Mutating a nanobody against the PLC-3 SH2 domain

The target is the SH2 domain of Caenorhabditis elegans 1-phosphatidylinositol 4,5-bisphosphate phosphodiesterase gamma, PLC-3.

Target sequence: WFHGRCERDEAKKRILEHKEKGNGLFMIRDSNLFIGDFSLSILHDGKVHHVRIRSKIIDKEKKYYFMDNKVCDTLYELVSYYTRHYLTTAHFKMVLTIPC

Starting nanobody, numbered sequentially along the chain: QVQLQESGGGLVQPGSSLRLSCAASGFTFSDYDMHWVRQAPGKGPEWVSIIYYDDSEKNYATSVKGRFSISRDNPSKTLYLQMNSLRPEDSAVYYCARERPDIPFIEGLDFATMYRGQGTQVTVSS

Backbone model:
């Protein structure tokens, strides 16, 4: 699921090429807008949404989160958590179902 | 209570410079990334720039990169935007903004996901 330096438009293209896999098809990539951070690109109802993965330093270690009520030690832990729990945004509510 | 107050806007000629300031209170300023967002009449909000809480990273919209510079002074709880080589298309109300940490941030802006001040008007006209 980690695509690295994949640009936002390329992420949209890769996800839409596999839109038959359904809602929750996703990838993680380097953010084009927030240098040093990551973005989630996820399919919901025929549209690709891009969600900031926030980070902060706690005890000299970088932690990751979508919202401050669930902060994870690693990007892997964050992704694993949201394959089992809804990511609720202002525009959709979705689990991460299928890695792209 | 989060409070943000922008200042330093005005009416200037093309090619001029302005420095915007944002006074922050009601939160630990040094814990949060800060943004500048602008909105022209009849248009949706446009993201302009981000600076990370510890000054480690800065980024800009392509429309302003190379002309604008974001900075912060954490002891004084102040965010700045230095705007150089101003153009008529930079005319807008400029807001400093902090993300709401209890809501995921969707790229393609929504003010409902941010705290912001009342804004400061920048008008670039000959």
């Amino acid at each position: 699921w980690f695509h690295g330096r994949c640009e936002r438009d390329e992420a949209k293209k890769r996800i839409l090429e596999h839109k038959e896999k359904g809602n929750g098809l996703f990838m993680i990539r380097d953010s084009n807008l927030f240098i040093g951070d990551f973005s989630l690109s996820i399919l919901h109802d025929g549209k690709v949404h891009h969600v900031r993965i926030r980070s902060k330093i706690i005890d000299k270690e970088k932690k990751y989160y979508f919202m401050d009520n669930k902060v994870c030690d690693t990007l892997y832990e964050l992704v694993s958590y949201y394959t089992r729990h809804y990511l609720t945004t202002a525009h959709f509510k979705m689990v991460l179902t299928i890695p792209c | 209570q989060v409070q943000l107050q922008e200042s330093g806007g005005g009416l200037v000629q093309p090619g001029s410079s302005l420095r915007l300031s944002c006074a922050a209170s009601g939160f630990t300023f040094s814990d949060y990334d800060m943004h500048w967002v602008r909105q022209a009449p009849g248009k949706g909000p446009e993201w302009v720039s981000i600076i990370y809480y510890d000054d480690s990273e800065k980024n800009y919209a392509t429309s302003v990169k190379g002309r604008f510079s974001i900075s912060r002074d954490n002891p004084s709880k102040t965010l700045y935007l230095q705007m150089n080589s101003l153009r008529p298309e930079d005319s807008a109300v400029y807001y400093c903004a902090r993300e709401r940490p209890d809501i995921p941030f969707i790229e393609g802006l929504d003010f409902a996901t941010m705290y912001r001040g009342q804004g400061t008007q920048v008008t670039v006209s000959s």

Every structure and binding effect here is a computer prediction, not a measurement.

1. Problem: In the binder's CDR3 loop, Asp102 grazes target Met67 and Asp68, while Pro104 nestles against target Phe66, Met67, Leu87, Thr88 and Thr89. What is the predicted verdict on Asp102Tyr/Pro104Val: tighter, looser or the same binding? Solution: Much looser. The mutant has no reliable docking position. Proline's rigid ring may shape the loop to fit this largely nonpolar patch, though either mutation could be responsible. The starting design remains the parent sequence.

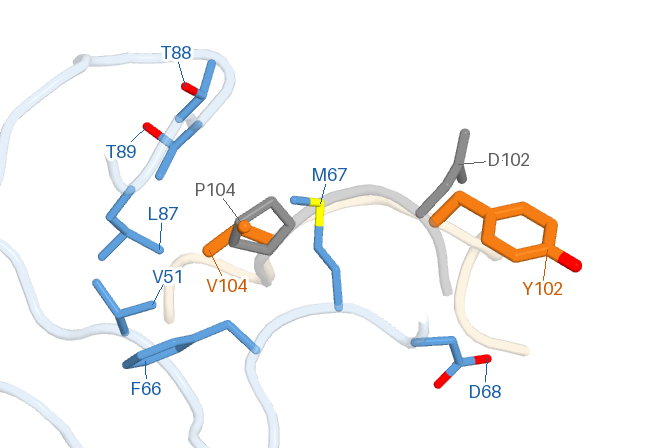
Asp102Tyr/Pro104Val near target Phe66, Met67, Asp68 and Leu87, with old side chains gray, new ones orange and target residues blue. Dashes in these pictures mark polar contacts in a single prediction; the text goes by what most predictions agree on, which may be fewer bonds.

2. Problem: Binder Tyr52, in CDR2, hydrogen-bonds to target Asp37, and Ile106, in CDR3, rests on target Thr89 and His91. Would Tyr52Asp/Ile106Trp be expected to raise or lower binding? Solution: Lower it, most likely by a lot. No credible complex emerges. Aspartate may repel target Asp37, and tryptophan may be too bulky for isoleucine's place.

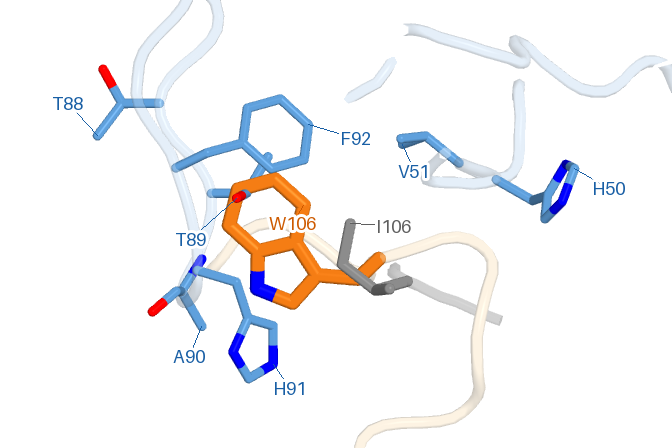
Ile106Trp, overlaid on the parent's pose, near target Thr89, His91 and Phe92.

3. Problem: Binder Asp33, in CDR1, pairs with target Arg52, Tyr52 bonds to target Asp37, and the Ile103 backbone bonds to target Arg54. Binder Glu107, in CDR3, forms salt bridges with target Arg8 and Arg29. Is it correct that Asp33Gln/Tyr52Leu/Ile103Asp/Glu107Tyr outperforms the parent sequence in predicted binding? Solution: No, it underperforms badly, and its placement is uncertain. Removing acids that face arginines is a plausible cause, but the four effects cannot be separated.

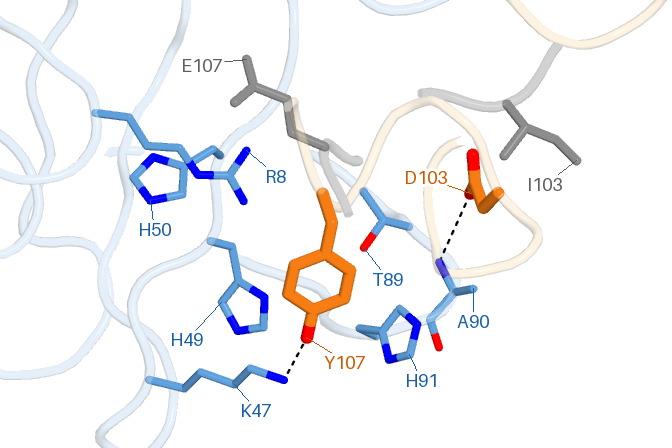
Ile103Asp/Glu107Tyr with target Arg8, His49, His50 and His91.

4. Problem: Binder Phe105, in CDR3, lies against target Arg52, and their backbones share a hydrogen bond. Does Phe105Leu have improved predicted binding? Solution: Yes, it improves. Leucine keeps both interactions and also reaches target Phe34, as does binder His35. The smaller hydrophobic side chain may let this region settle more snugly. This mutant becomes the parent sequence.

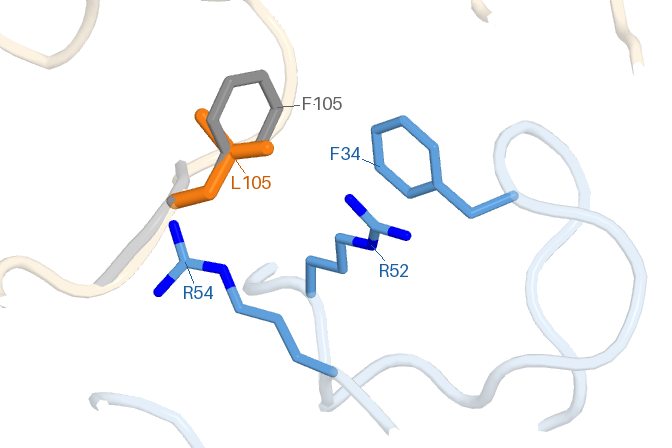
Phe105Leu beside target Phe34, Arg52 and Arg54.

5. Problem: Binder Thr113, late in CDR3, only brushes target Ala90. Does Thr113Ile tend to improve or spoil modelled binding? Solution: It spoils it severely. Isoleucine makes no lasting contact, and binder Tyr52 and Asn59 lose hydrogen bonds to the target backbone at Phe34 and Asn32, respectively. The local contacts do not explain so large an effect.

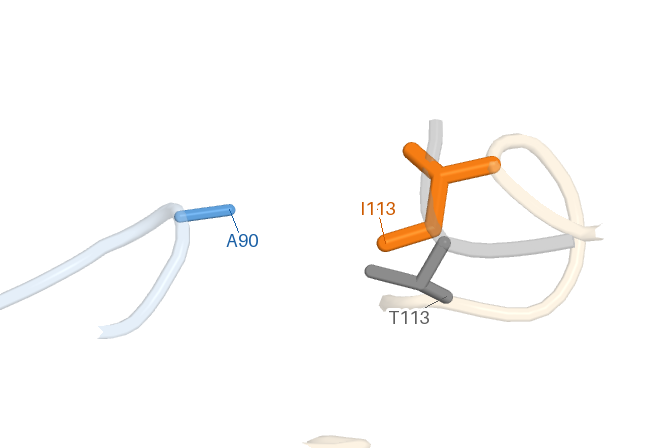
Thr113Ile with target Ala90.

6. Problem: Binder Tyr52 now bonds to target Asp37 and the backbone of target Phe34 and Ile35, while Glu57 skims that isoleucine. In CDR3, Pro101 shares a backbone bond with target Asp68, and Asp110 bonds to target His91. Is predicted binding lost with Tyr52His/Glu57Pro/Pro101Thr/Asp110Leu? Solution: In part, yes: it declines. Binder Thr101 adds a hydrogen bond to target Asp68, but His52 and Pro57 make only glancing contact, and Leu110 has no steady partner. Binder Asp33 also comes near the like-charged target Asp37. The polar losses probably outweigh the gain.

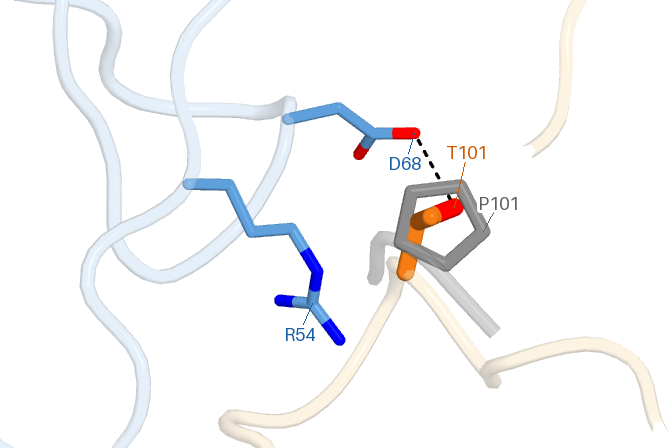
Pro101Thr near target Arg54 and Asp68.

7. Problem: Binder Ile50, in CDR2, leans on target Phe34, and Asp110 bonds to target His91. What is the computed verdict on Ile50Ala/Asp110Ile: tighter, looser or the same? Solution: Far looser. Alanine still touches target Phe34, but Ile110 holds no contact, and binder Tyr52 and Asn59 lose bonds to the target backbone. Binder Leu109 gains packing against target His91, apparently too little to compensate. Alanine may be too small to support the surrounding CDR2 contacts.

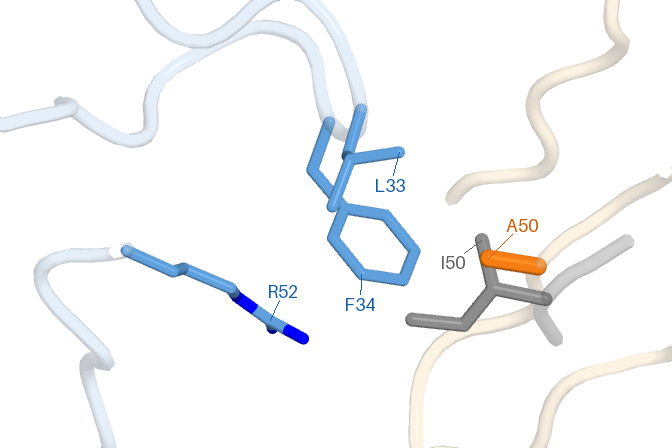
Ile50Ala near target Leu33, Phe34 and Arg52.

8. Problem: Binder Glu99, in CDR3, forms salt bridges with target Arg52 and Arg54. Would Glu99Ser be expected to raise or lower binding? Solution: Lower it sharply, most likely. This mutation alone leaves no dependable bound structure. Serine is short and neutral, so it presumably cannot reach both arginines or offset their charge.

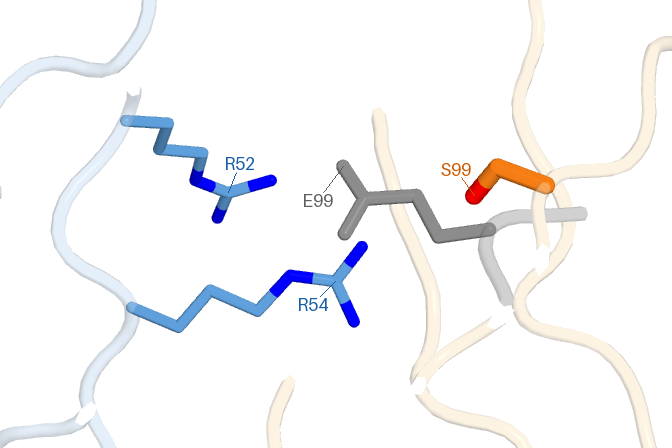
Glu99Ser with target Arg52 and Arg54.

9. Problem: Binder Tyr52 bonds to the target loop around Ile35, which Glu57 skims. Binder Leu105 contacts target Phe34 and Arg52, and Ile106 contacts target Thr89, His91 and Phe92. Is it correct that Tyr52Leu/Glu57Tyr/Leu105Ala/Ile106Leu is predicted to outperform the parent sequence? Solution: No, it falls far short. Tyr57 gains packing and a bond to the target Leu33 backbone, but Leu52 disengages, Ala105 keeps only its backbone bond, and Leu106 misses target Phe92. Losing polar bonds at binder position 52 and hydrophobic bulk at 105 probably costs more than Tyr57 supplies.

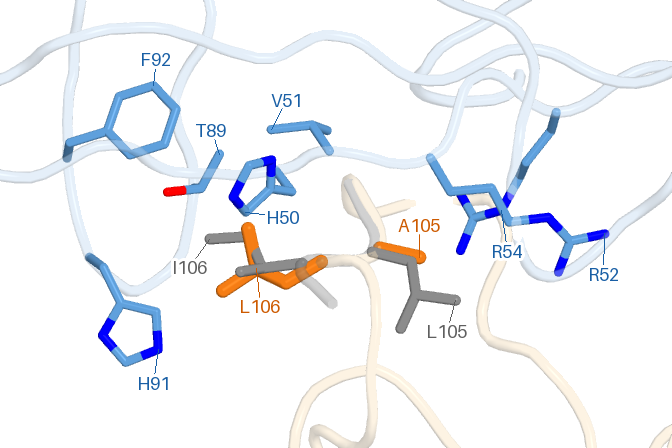
Leu105Ala/Ile106Leu near target Arg52, Thr89, His91 and Phe92.

10. Problem: Binder Pro104 occupies the patch around target Phe66, and Leu105 lies against target Phe34 and Arg52. Does Pro104Thr/Leu105Arg have improved modelled binding? Solution: No, it declines steeply, with no convincing fit. Threonine brings a hydroxyl to a greasy surface, and the new arginine may be repelled by target Arg52 and Arg54.

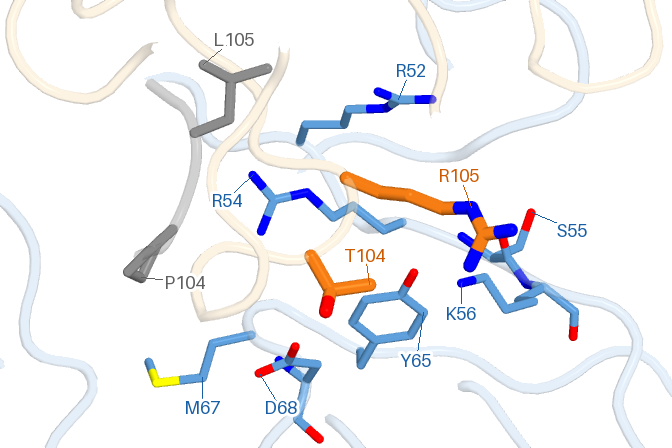
Pro104Thr/Leu105Arg, overlaid on the parent's pose, near target Arg52, Arg54 and Met67.

11. Problem: Binder Ile50 touches target Phe34, Tyr52 bonds to target Asp37 and the nearby backbone, Pro101 meets target Asp68, and Thr113 brushes target Ala90. Does Ile50Trp/Tyr52Lys/Pro101Gln/Thr113Ile tend to improve or spoil predicted binding? Solution: It improves it. Trp50 covers target Phe34 and Ile35, while Lys52 forms a salt bridge with target Asp37 and hydrogen-bonds to target Ser55. Gln101 keeps the backbone bond and adds a hydrogen bond to target Tyr65, and binder Tyr53 engages target Lys56 and Ile57. Broader packing and matched charges probably help, though no single mutation can take the credit. Ile113, harmful alone earlier, again lacks steady contact. All four mutations enter the parent sequence.

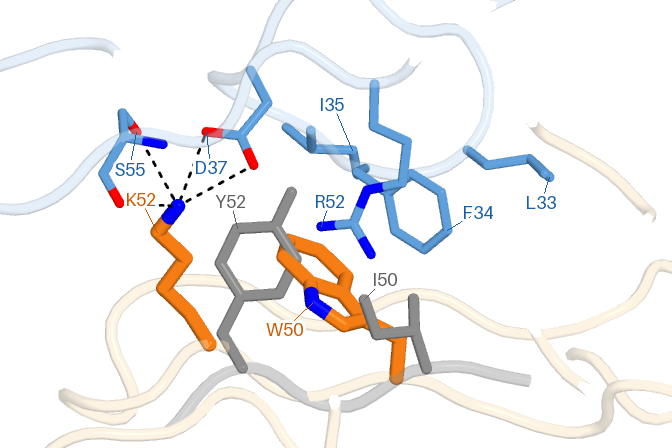
Ile50Trp/Tyr52Lys near target Phe34, Ile35, Asp37 and Ser55.

12. Problem: Binder Trp50 covers target Phe34 and Ile35, Asp54 has no steady partner, Asp102 grazes target Met67 and Asp68, and Pro104 sits against target Phe66 and its neighbours. Is computed binding lost with Trp50Asp/Asp54Ser/Asp102Gly/Pro104Glu? Solution: Yes, it drops heavily, and the mutant cannot be placed reliably. Putting charges at two hydrophobic contacts is likely costly, and glycine may slacken CDR3.

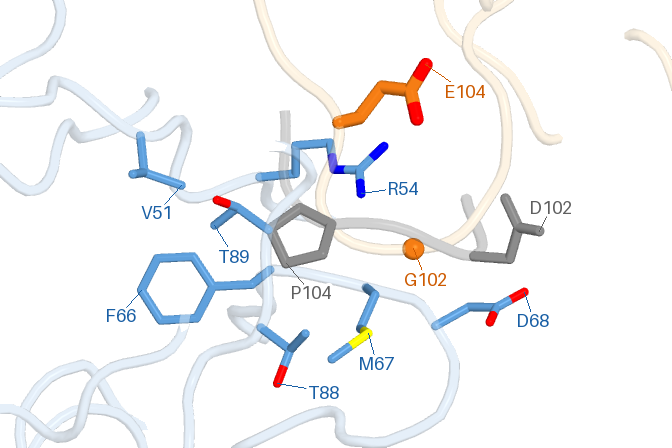
Asp102Gly/Pro104Glu, overlaid on the parent's pose, near target Phe66, Met67 and Asp68.

13. Problem: Binder Pro104 fills the nonpolar patch, Leu105 lies along target Arg52 and Arg54, and Glu107 pairs with target Arg8 and Arg29. Binder Asp110 currently has no stable contact. What is the predicted verdict on Pro104Tyr/Leu105Tyr/Glu107Arg/Asp110Trp: tighter, looser or the same? Solution: Much looser. No trustworthy arrangement appears. Reversing the charge at binder position 107 probably turns attraction into repulsion, and the added rings may crowd the loop.

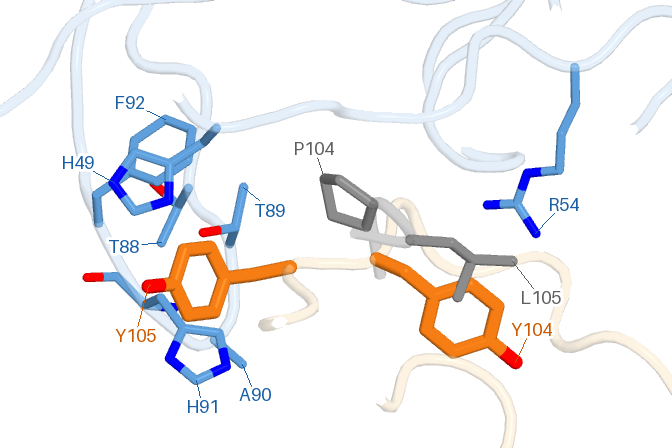
Pro104Tyr/Leu105Tyr, overlaid on the parent's pose, with target Arg54, Thr88, Thr89 and His91.

14. Problem: Binder Tyr53, in CDR2, rests on target Lys56 and hydrogen-bonds to the target Ile57 backbone. Would Tyr53Asp be expected to raise or lower binding? Solution: Lower it, most likely. Aspartate keeps neither contact. An acid near a lysine looks attractive, but this one seems too short to reach where tyrosine does.

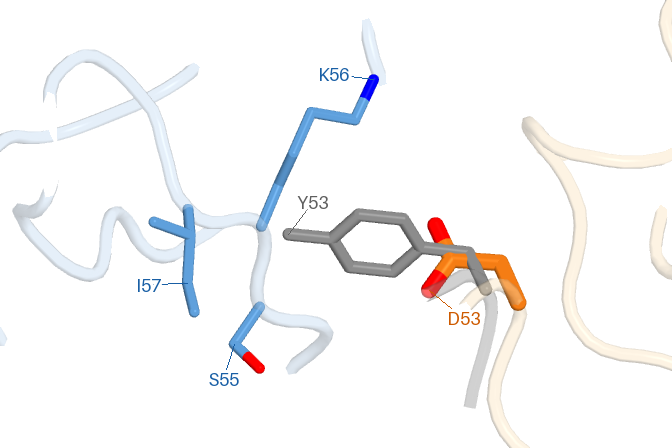
Tyr53Asp near target Ser55, Lys56 and Ile57.

15. Problem: Binder Pro104 still contacts target Phe66, Met67, Leu87, Thr88 and Thr89. Is it correct that Pro104Asp outperforms the parent sequence in modelled binding? Solution: No, it does far worse and finds no well-defined position on the target. Here position 104 is tested alone. Burying a carboxylate strips away its water, and that cost, together with losing the ring, probably explains the result.

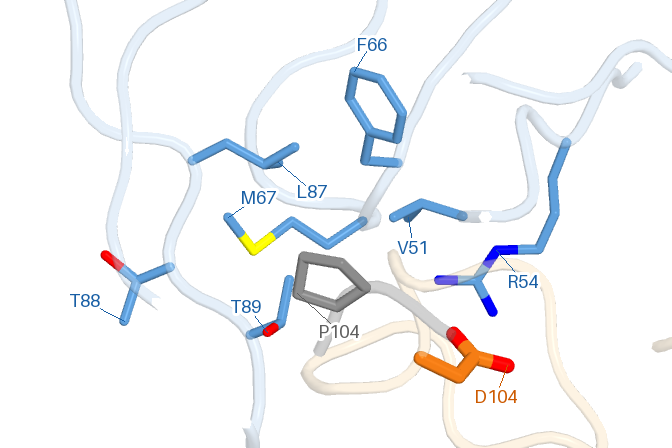
Pro104Asp, overlaid on the parent's pose, near target Phe66, Met67 and Leu87.

16. Problem: Binder Asp33 pairs with target Arg52 but lies near target Asp37, and Asn59 bonds to the target Leu33 backbone. Binder Pro104 occupies its patch, and Ile106 touches target Thr89 and His91. Does Asp33Gly/Asn59Leu/Pro104Ser/Ile106Leu have improved predicted binding? Solution: No, it declines greatly, leaving the complex unresolved. Any relief of acid repulsion is probably outweighed by giving up a salt bridge, a polar side chain and proline's packing.

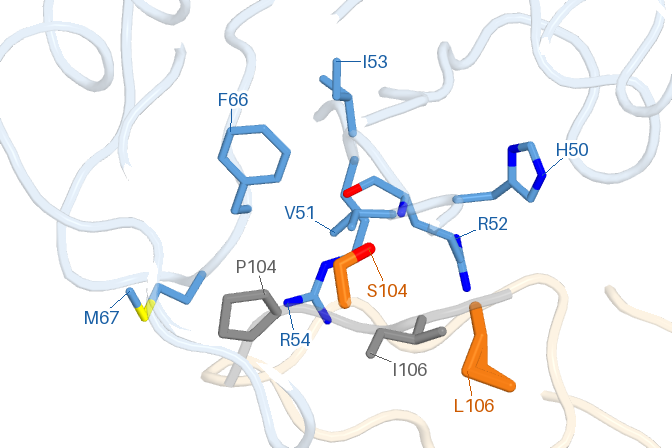
Pro104Ser/Ile106Leu, overlaid on the parent's pose, with target His50, Val51, Phe66 and Met67.

17. Problem: Binder Pro104 sits among target Phe66, Met67 and Leu87, while Leu109, further along CDR3, leans on target His91. Does Pro104Leu/Leu109Phe tend to improve or spoil computed binding? Solution: It spoils it, though less than the other Pro104 mutants do. Leu104 keeps proline's partners and adds target Val51, consistent with a nonpolar preference. Phe109 instead contacts target Leu33 and Phe34, and binder Ile106 also leaves target His91. Losing that packing or proline's rigidity could explain the decline.

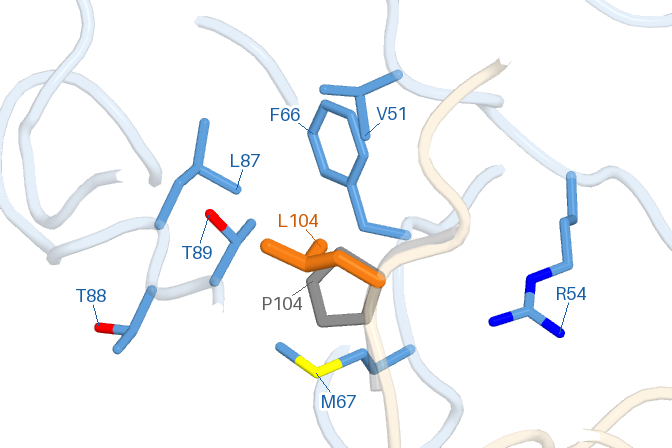
Pro104Leu near target Val51, Phe66, Met67 and Leu87.

18. Problem: Binder Leu105 lies along target Arg52 and Arg54, while Phe111, also in CDR3, has no persistent target contact. Is predicted binding lost with Leu105Phe/Phe111Ile? Solution: No, it is gained. Phe105 keeps the backbone bond and packs against target Phe34 and Arg52, binder Gln101 now touches target Arg54, and Ile111 remains without a steady partner. This reverses mutant 4, yet both steps bring position 105 onto target Phe34. The better side chain may depend on its neighbours, or Ile111 may help indirectly. Both mutations are kept.

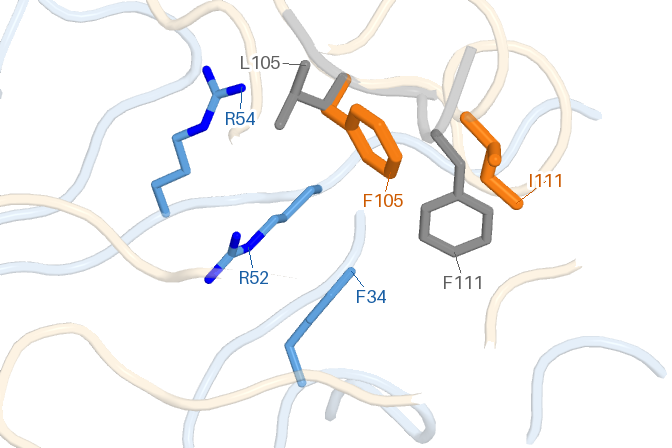
Leu105Phe/Phe111Ile with target Phe34, Arg52 and Arg54.

Mutant 18 is the best design overall, with a confidently modelled interface and far better predicted binding than the start. Its net mutations are Ile50Trp/Tyr52Lys/Pro101Gln/Phe111Ile/Thr113Ile.

Final sequence: QVQLQESGGGLVQPGSSLRLSCAASGFTFSDYDMHWVRQAPGKGPEWVSWIKYDDSEKNYATSVKGRFSISRDNPSKTLYLQMNSLRPEDSAVYYCARERQDIPFIEGLDIAIMYRGQGTQVTVSS

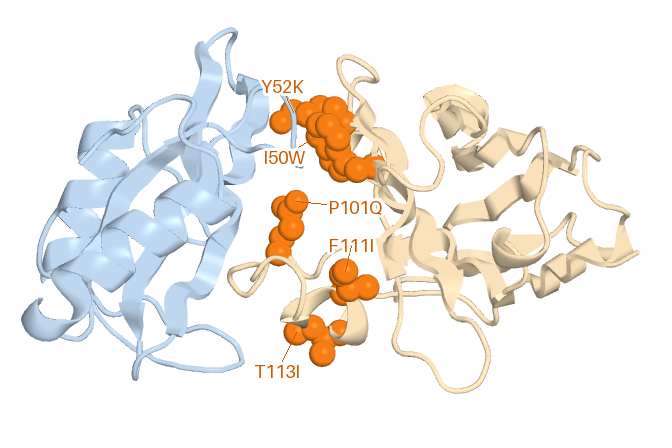
The final complex, with the target pale blue, the binder pale orange and side chains that differ from the start as orange spheres.

What does this target want from a binder? The predictions favor a CDR3 that meets its arginines with acids: Glu99 for target Arg52 and Arg54, and Glu107 for target Arg8 and Arg29, although only Glu99 is tested alone. Between these acids they favor a hydrophobic stretch, with Pro104 against target Phe66, Met67 and Leu87, leucine or phenylalanine at 105 reaching target Phe34, and Ile106 against target Thr89, His91 and Phe92.

In CDR2, the favored combination is a large aromatic at 50 over target Phe34 and Ile35, lysine at 52 facing target Asp37, and tyrosine at 53 reaching target Lys56 and Ile57. The predictions argue against removing the paired acids, putting charged or polar residues at binder position 104, or shortening the side chains at 50, 53 and 105 to alanine or aspartate. They also favor judging each mutation in its surroundings, since a change that hurts alone can belong to a better combination.